The target is the NAD(+)-dependent DNA ligase LigA from Bacteroidota, or possibly one domain of it.

Target sequence: MNKEELNRALVALIEKKQALHELSYDDARYDDVEEELHDLEDDFNDEYGPFLEEALEKVHNDLNSDTDVLLPTAYLPSSTGGKPSPKEGVWVDSEKYPGKEARITLVPNPTRIVLTVGKSVQQDLWTA

Starting antibody Fv, with heavy (HC) and light (LC) chains each numbered sequentially: VH: EVQLVESGGGLIQPGGSLRLSCAASGFHFLVLYMSWVRQAPGKGLEWVSVIALNGMTRYADSVKGRFTISRDNSKNTLYLQMSSLRAEDTAVYYCARQTEPLKEYWGQGTMVTVSS VL: DIQMTQSPFTLSASVGDRVTITCRASQSVDDALNWYQQKPGKAPKLLIYAADILESGVPSRFSGSESGTDFTLTISSLQPEDFATYYCQQSFFFPFTFGQGTKVEIK

This is the structural model for those sequences.
């Protein structure tokens, strides 16, 4: 696994997701761009899925979470930089933060899995 | 265009059961969670339940053990199985879709009336 | 469960007025506070999430702020289409909970 190639692929995918976000739903191109994003996500999951799913399984085990592990592209943020958006990421149970809305997100620079609980908790759980 | 359409409401006697459906069109396979929210006539909003794409579910205390949320992603459909219905369950039931970066969308609701 | 207490319950205002609605959480909910608008016979519409972030397509006259467990929705210059009921909702602890609502009526 080439970590630099994974990170570049992740950045490119998130940038495509951003491009879709910038289109309004009534834009004539919205459905076509969405389909292109779906195809890129399929390619990403095919190429890097086995590696990233193993990492996600480890994170779920570390959190003692009984929720399903999803395909890596389900964990994408809205942008390549900064803190993940409050509404993005995959909702997980966390033994450490019981009863709270905890989320994990796959972020680049470097490729890592980040736990967020509100604005007060942000923790790297895994780094490629 | 995203649309959410609830169905399955109606008049039912206490102790009865109903299954609500919420059909999504324009559904994105990246939708992480969907919710049911209800509103009794003339009253405020009450969160009922949520289901995440990864199978996690949560319920309001008032419906725990009586209501079951489920989803069929291949049909873009959300369900709420309601049993042991009570008069206080009388409400308009809305479904909602929540996913970044997409807008939050709500259906127009389906009315459930529990009366003898 | 986290109780969300809104005030006022009813508010009378004129077009052009500055309107302020408050919501108090029974304990800290971080910034996981949402504001919804609902018109009669319609589904709720999300206005603000994370206490102060406007949902896409929401006019800039709407704003949110927080101080501890107190949250405020402000409409800087009330428009005819803003007469509605407004709800806050915390989404930090399960079960999520709504405030009782604030009805904004024409004076």
């Amino acid at each position: 696994m080439n970590k630099e190639e994974l990170n570049r692929a992740l950045v490119a995918l998130i940038e495509k997701k951003q491009a879709l976000h910038e289109l309004s739903y009534d834009d004539a191109r919205y459905d076509d761009v969405e389909e292109e994003l779906h195809d890129l996500e399929d390619d990403f999951n095919d190429e890097y899925g086995p590696f990233l799913e193993e990492a996600l399984e480890k994170v779920h085990n570390d959190l003692n979470s009984d929720t399903d592990v999803l395909l890596p592209t389900a964990y994408l943020p809205s942008s390549t930089g900064g803190k993940p958006s409050p509404k993005e990421g995959v909702w997980v149970d966390s033994e450490k933060y019981p009863g709270k809305e905890a989320r994990i997100t796959l972020v680049p620079n470097p490729t890592r899995i980040v736990l967020t609980v509100g604005k007060s908790v942000q923790q790297d759980l895994w780094t490629a | 265009e995203v649309q959410l359409v609830e169905s399955g409401g109606g008049l039912i006697q206490p102790g009865g059961s109903l299954r609500l459906s919420c059909a999504a069109s324009g559904f994105h396979f990246l939708v992480l969670y969907m919710s049911w929210v209800r509103q009794a006539p003339g009253k405020g909003l009450e969160w009922v339940s949520v289901i995440a794409l990864n199978g996690m579910t949560r319920y309001a205390d008032s419906v725990k053990g009586r209501f079951t949320i489920s989803r069929d992603n291949s049909k873009n459909t959300l369900y709420l199985q309601m049993s042991s219905l009570r008069a206080e369950d009388t409400a308009v039931y809305y479904c909602a879709r929540q996913t970044e970066p997409l807008k939050e969308y709500w259906g127009q609701g389906t009315m459930v009336t529990v009366s003898s | 469960d986290i109780q969300m207490t809104q005030s006022p319950f009813t508010l009378s205002a004129s077009v052009g007025d500055r309107v302020t609605i408050t919501c108090r959480a029974s304990q800290s909910v971080d910034d996981a506070l949402n504001w919804y608008q609902q018109k009669p016979g319609k589904a709720p519409k999300l206005l603000i999430y994370a206490a102060d972030i406007l949902e896409s397509g929401v006019p800039s006259r709407f704003s949110g702020s927080e101080s501890g467990t107190d949250f405020t929705l402000t409409i800087s210059s009330l428009q005819p289409e803003d007469f509605a009921t407004y709800y806050c909702q915390q989404s930090f602890f399960f079960p999520f909970t709504f405030g009782q609502g604030t009805k904004v009526e024409i004076k």

All structures and changes in binding described here are computed predictions, not measurements.

The first mutant is HC p.His28Ala, in CDR-H1, where histidine packs against and hydrogen-bonds to the target's helical Glu34. With this substitution, predicted binding holds steady. Alanine only grazes Glu34, so that bond appears dispensable. The starting design remains the incumbent.

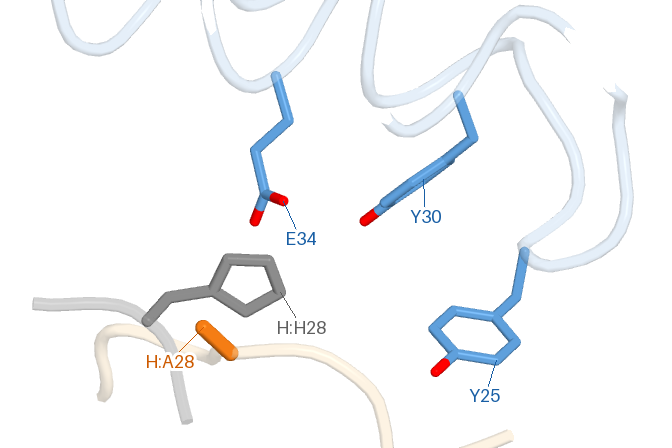
HC p.His28Ala beside target Tyr25, Tyr30 and Glu34, with the old side chain gray, the new one orange and target residues blue. In every panel, a dashed line is a polar contact in that particular model; the discussion ignores those that don't recur across predictions.

LC p.Ala32Glu replaces a CDR-L1 alanine that has no stable target contact. Predicted binding is sharply up, and the substitution is carried forward. The glutamate lies near the target's like-charged Glu101, while HC Phe29 leaves target His38 and HC Glu100 leaves target Lys87 and Glu88. These contacts do not explain the gain.

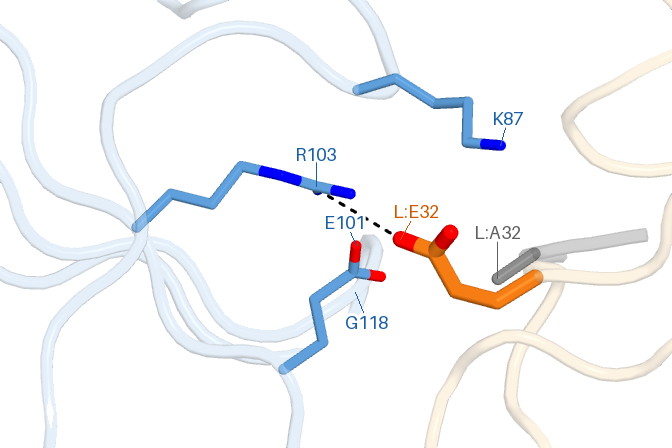
LC p.Ala32Glu with target Lys87, Glu101, Arg103 and Gly118.

HC p.Asn54Gln lengthens a CDR-H2 residue that packs against target Thr67, Asp68 and Leu70, shares a backbone hydrogen bond with Asp68, and bonds to the backbone of target Trp91. The mutant is predicted to underperform the incumbent. Glutamine keeps the Trp91 bond but loses Asp68 entirely, suggesting that the longer amide fits poorly between these loops.

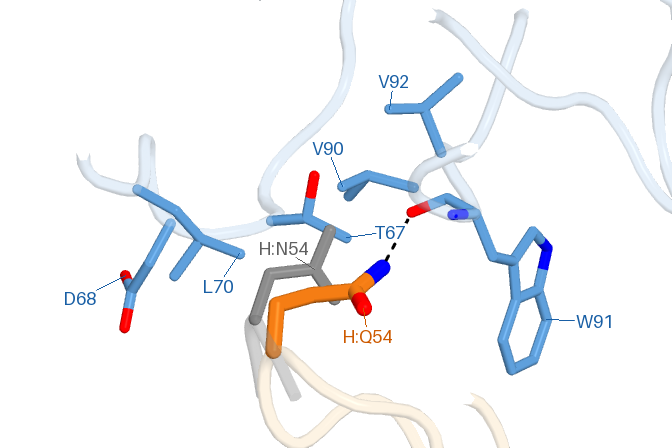
HC p.Asn54Gln with target Thr67, Asp68, Leu70 and Trp91.

In CDR-L3, LC p.Phe94Gln removes a ring that rests on target Trp91, Lys100 and Glu101, at a position whose backbone bonds to target Gly99. Modelled affinity falls steeply. Glutamine only brushes Trp91 and Gly99, probably because a flexible polar group cannot replace the broad nonpolar face.

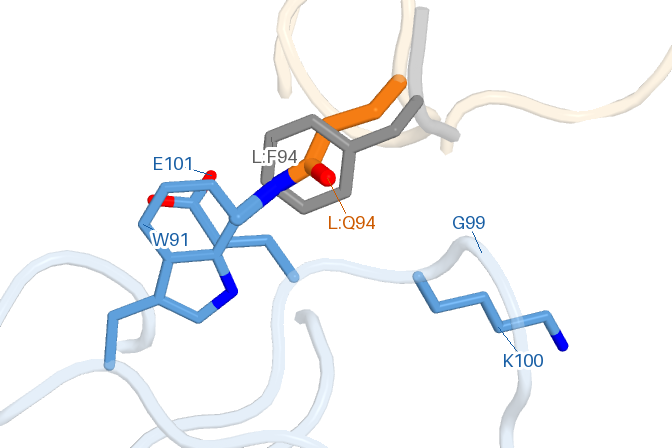
LC p.Phe94Gln with target Trp91, Gly99, Lys100 and Glu101.

HC p.Tyr33Asp alters a CDR-H1 tyrosine that packs on target Trp91 and hydrogen-bonds to its side chain, its backbone and the backbone of target Gly89. Relative to the incumbent, the substitution is predicted to disfavor complex formation. Aspartate forms a salt bridge with target Arg103 but also sits near target Glu101. The ion pair apparently cannot repay the lost packing and hydrogen bonds.

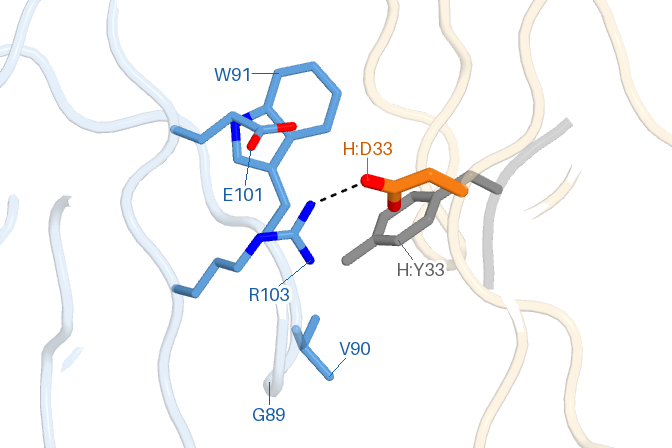
HC p.Tyr33Asp with target Gly89, Trp91, Glu101 and Arg103.

HC p.Arg58Lys exchanges the CDR-H2 cation that forms a salt bridge with target Asp93. With lysine, computed binding is essentially unchanged, and the incumbent stays. The bridge survives, so nothing here seems to require arginine's guanidinium group.

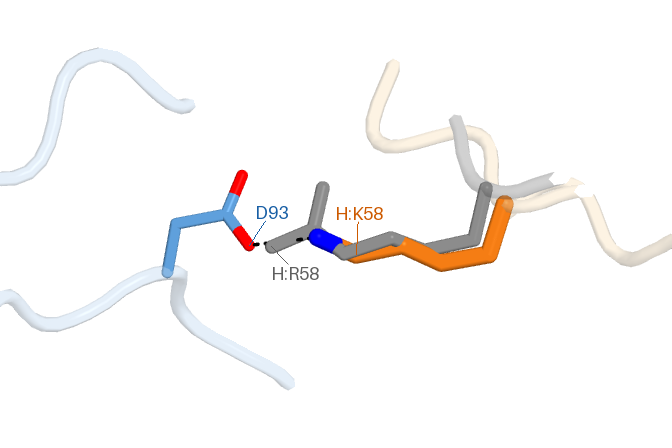
HC p.Arg58Lys with target Asp93.

HC p.Phe29Met replaces a CDR-H1 ring that only skims target Tyr30. Predicted binding is far down on the incumbent. Methionine finds no lasting contact, and HC Phe29 had too little to account for such a loss. The ring may support the shape of its own loop, but that is conjecture.

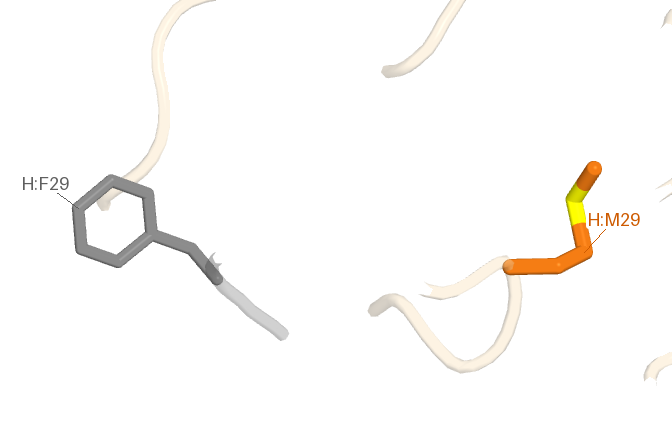
HC p.Phe29Met, with the old binder laid onto the new pose and no target residue close enough to be drawn.

LC p.Tyr49Gln changes a framework tyrosine that lies against Lys87 in a target loop. The mutant matches the incumbent in predicted binding and is not retained. Glutamine hardly reaches Lys87, implying that this packing contributes little.

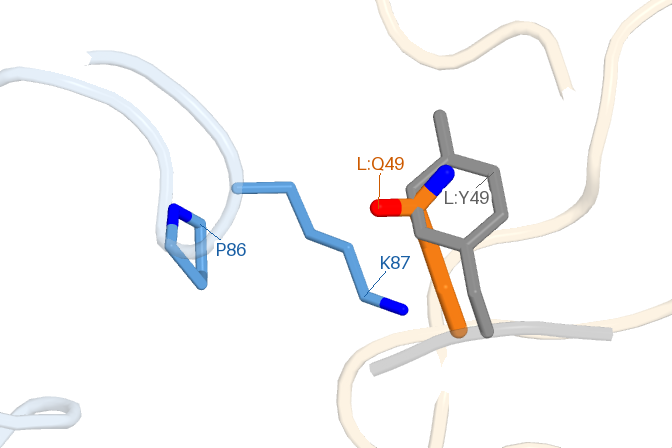
LC p.Tyr49Gln with target Pro86 and Lys87.

HC p.Leu30Arg falls in CDR-H1, where leucine makes only glancing contact with the target's helical Ala74. Modelled affinity rises, and this mutant becomes the incumbent. Arginine packs on Ala74 and hydrogen-bonds to its backbone. Its reach and hydrogen-bond donors plausibly outweigh the proximity of the target's positive Lys17.

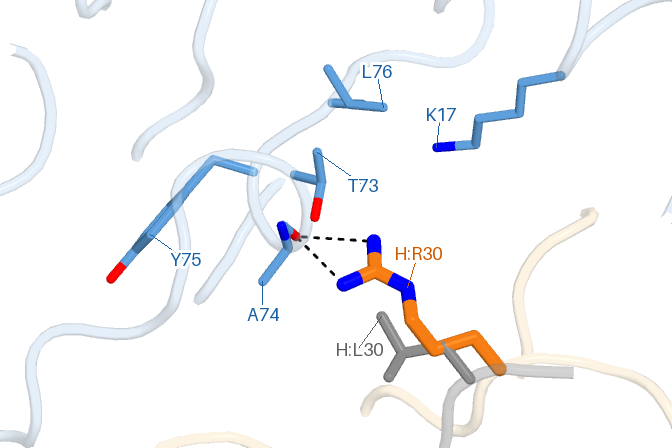
HC p.Leu30Arg with target Lys17, Thr73 and Ala74.

HC p.Arg58Phe puts a neutral ring in place of the arginine paired with target Asp93. In the model, the substitution seems to leave complex formation unaffected, and arginine stays. The salt bridge disappears and phenylalanine packs on target Trp91. Either the two interactions are of similar worth or neither matters much.

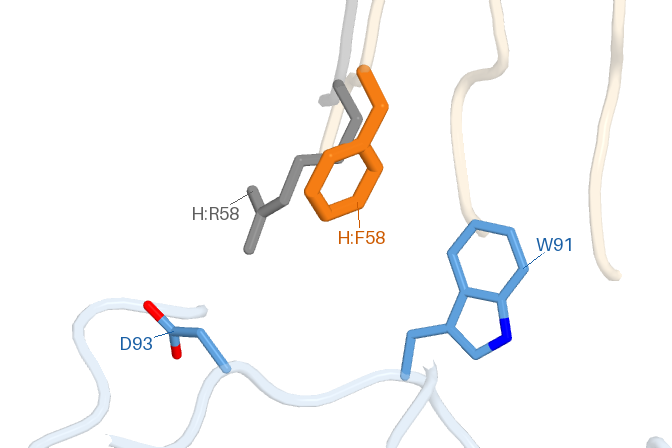
HC p.Arg58Phe with target Trp91 and Asp93.

HC p.Arg30Trp revisits the arginine that packs on target Ala74 and bonds to its backbone. With tryptophan, predicted binding weakens. Like the original leucine, the indole scarcely meets Ala74, which suggests that this site rewards a long, flexible donor more than hydrophobic bulk.

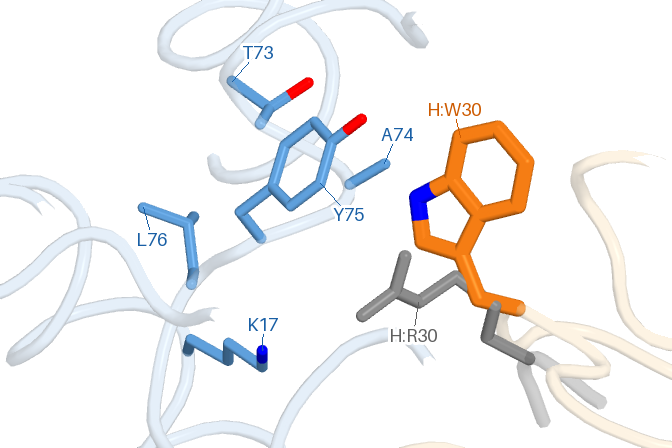
HC p.Arg30Trp with target Lys17, Thr73 and Ala74.

HC p.Met56Phe replaces a CDR-H2 methionine nestled against target Thr67, Trp91 and Val92. Computed binding is up on the incumbent, and the substitution is kept. Phenylalanine touches the same residues, so the contacts alone give no reason. A rigid, flat ring may cover this largely nonpolar patch better than a flexible thioether.

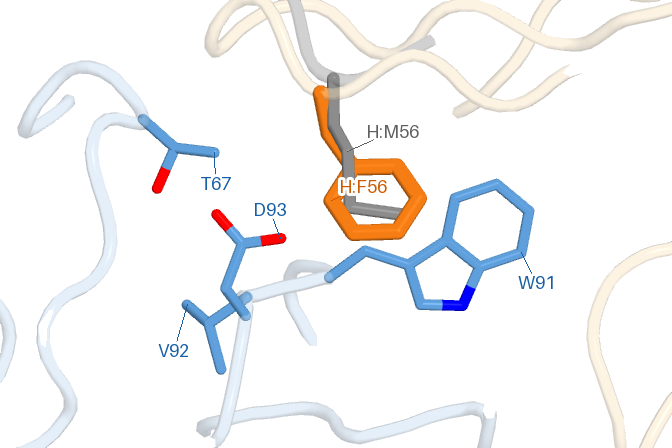
HC p.Met56Phe with target Thr67, Trp91 and Val92.

LC p.Asp30Leu concerns a CDR-L1 aspartate that packs on target Gly118 and Lys119 and hydrogen-bonds to the Lys119 backbone and to target Ser120. The mutant is predicted to underperform the incumbent by a wide margin. Leucine holds no stable contact, and HC His28 and HC Glu100 also lose contacts elsewhere. The target loop evidently needs an acceptor that a hydrocarbon cannot supply.

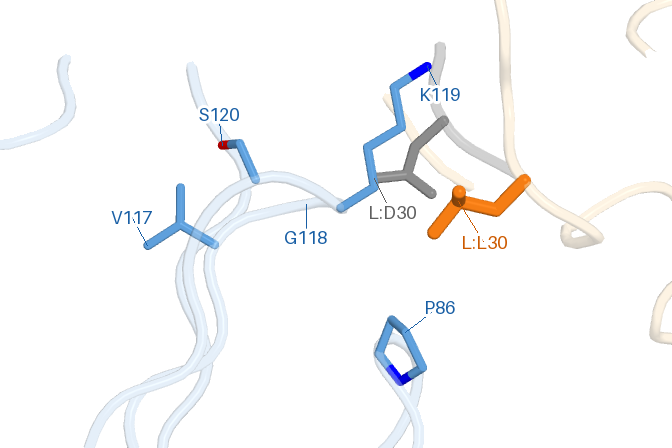
LC p.Asp30Leu with target Gly118, Lys119 and Ser120.

Through LC p.Ile53Tyr, a CDR-L2 residue resting on target Pro86 becomes aromatic. Expected affinity holds steady, and isoleucine is retained. Tyrosine rests on the same proline, its extra size apparently finding no further use.

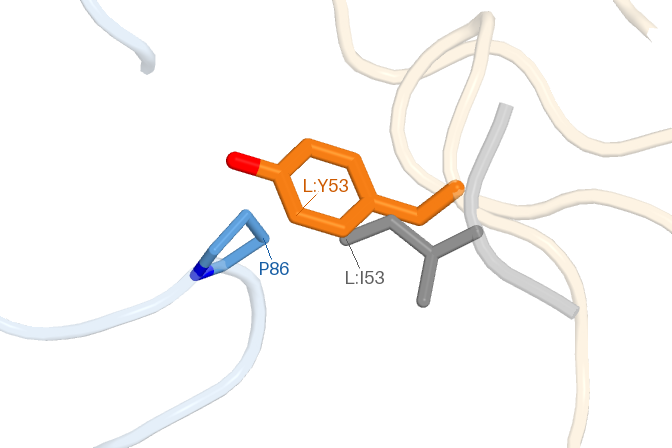
LC p.Ile53Tyr with target Pro86.

HC p.Asn54Asp puts a charge on the residue that bonds to the backbones of target Asp68 and Trp91 while packing against target Thr67, Asp68, Leu70 and Val90. Relative to the incumbent, it is predicted to disfavor complex formation strongly. Aspartate keeps the packing and the Asp68 bond and adds a bond to Thr67, but loses the one to Trp91. A carboxylate cannot donate to a backbone carbonyl and may be costly to bury near Asp68. Taken with the glutamine result, this suggests that both length and amide chemistry matter.

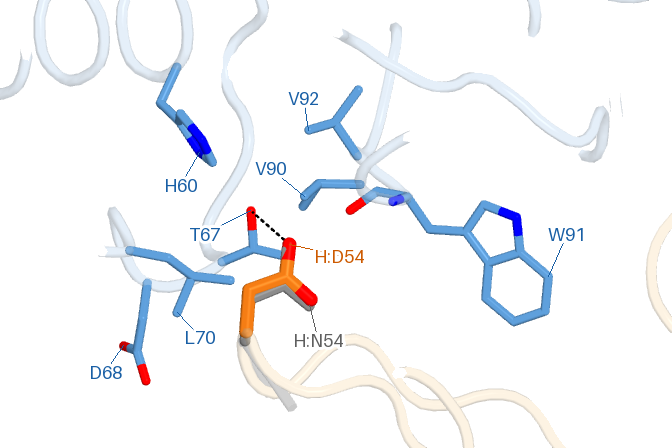
HC p.Asn54Asp with target Thr67, Asp68, Leu70, Val90 and Trp91.

LC p.Phe94Glu returns to the ring lying against target Trp91, Lys100 and Glu101. With glutamate, predicted binding weakens greatly. The backbone bond to target Gly99 persists, but packing on the other residues is gone. Since glutamine also sheds that packing, the missing ring is a likelier common cause than charge.

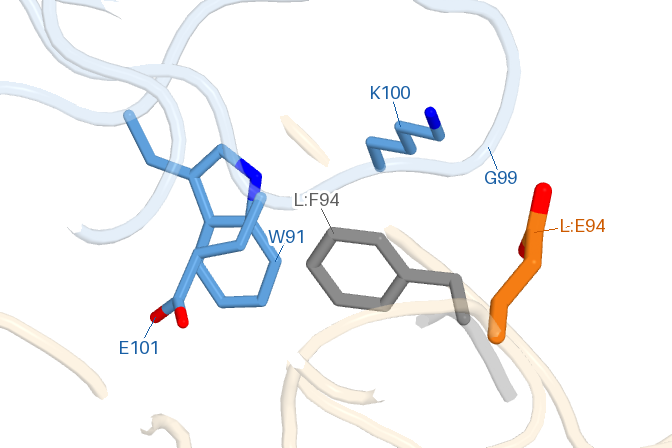
LC p.Phe94Glu with target Trp91, Gly99, Lys100 and Glu101.

The best design combines HC p.Leu30Arg/p.Met56Phe with LC p.Ala32Glu. It is predicted to bind far better than the starting antibody, with a confidently modelled interface in which HC Arg30 now forms a salt bridge with target Glu41 and bonds to the backbone of target Thr73.

Final sequence: VH: EVQLVESGGGLIQPGGSLRLSCAASGFHFRVLYMSWVRQAPGKGLEWVSVIALNGFTRYADSVKGRFTISRDNSKNTLYLQMSSLRAEDTAVYYCARQTEPLKEYWGQGTMVTVSS VL: DIQMTQSPFTLSASVGDRVTITCRASQSVDDELNWYQQKPGKAPKLLIYAADILESGVPSRFSGSESGTDFTLTISSLQPEDFATYYCQQSFFFPFTFGQGTKVEIK

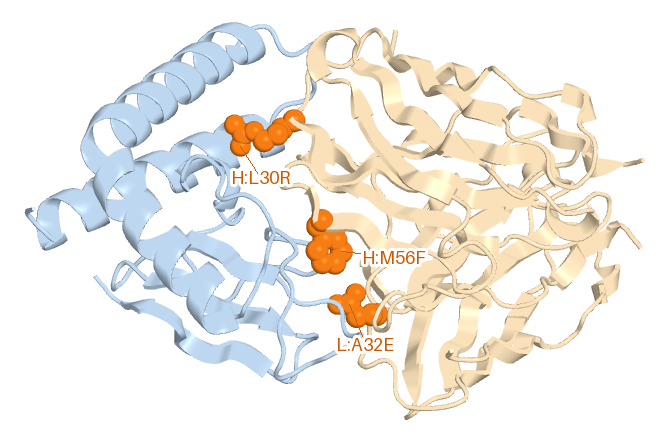
The whole final complex, with the target pale blue, the binder pale orange and the side chains that differ from the start as orange spheres.

The predictions favor a binder that surrounds target Trp91 with aromatic side chains: tyrosine at HC 33 and phenylalanine at HC 56 and LC 94. They also favor well-matched polar groups facing the target's backbone: asparagine at HC 54 beside Asp68 and Trp91, aspartate at LC 30 against the Gly118 to Ser120 loop, and arginine at HC 30 near Thr73 and Ala74. Glutamate at LC 32 and phenylalanine at HC 29 are preferred too, although their contacts do not show why. HC 28, HC 58, LC 49 and LC 53 tolerate the alternatives tried. On these predictions, the changes to avoid are trading the rings at HC 33 or LC 94 for acids or amides, lengthening or charging HC Asn54, and putting hydrophobic bulk at position 30 of either chain.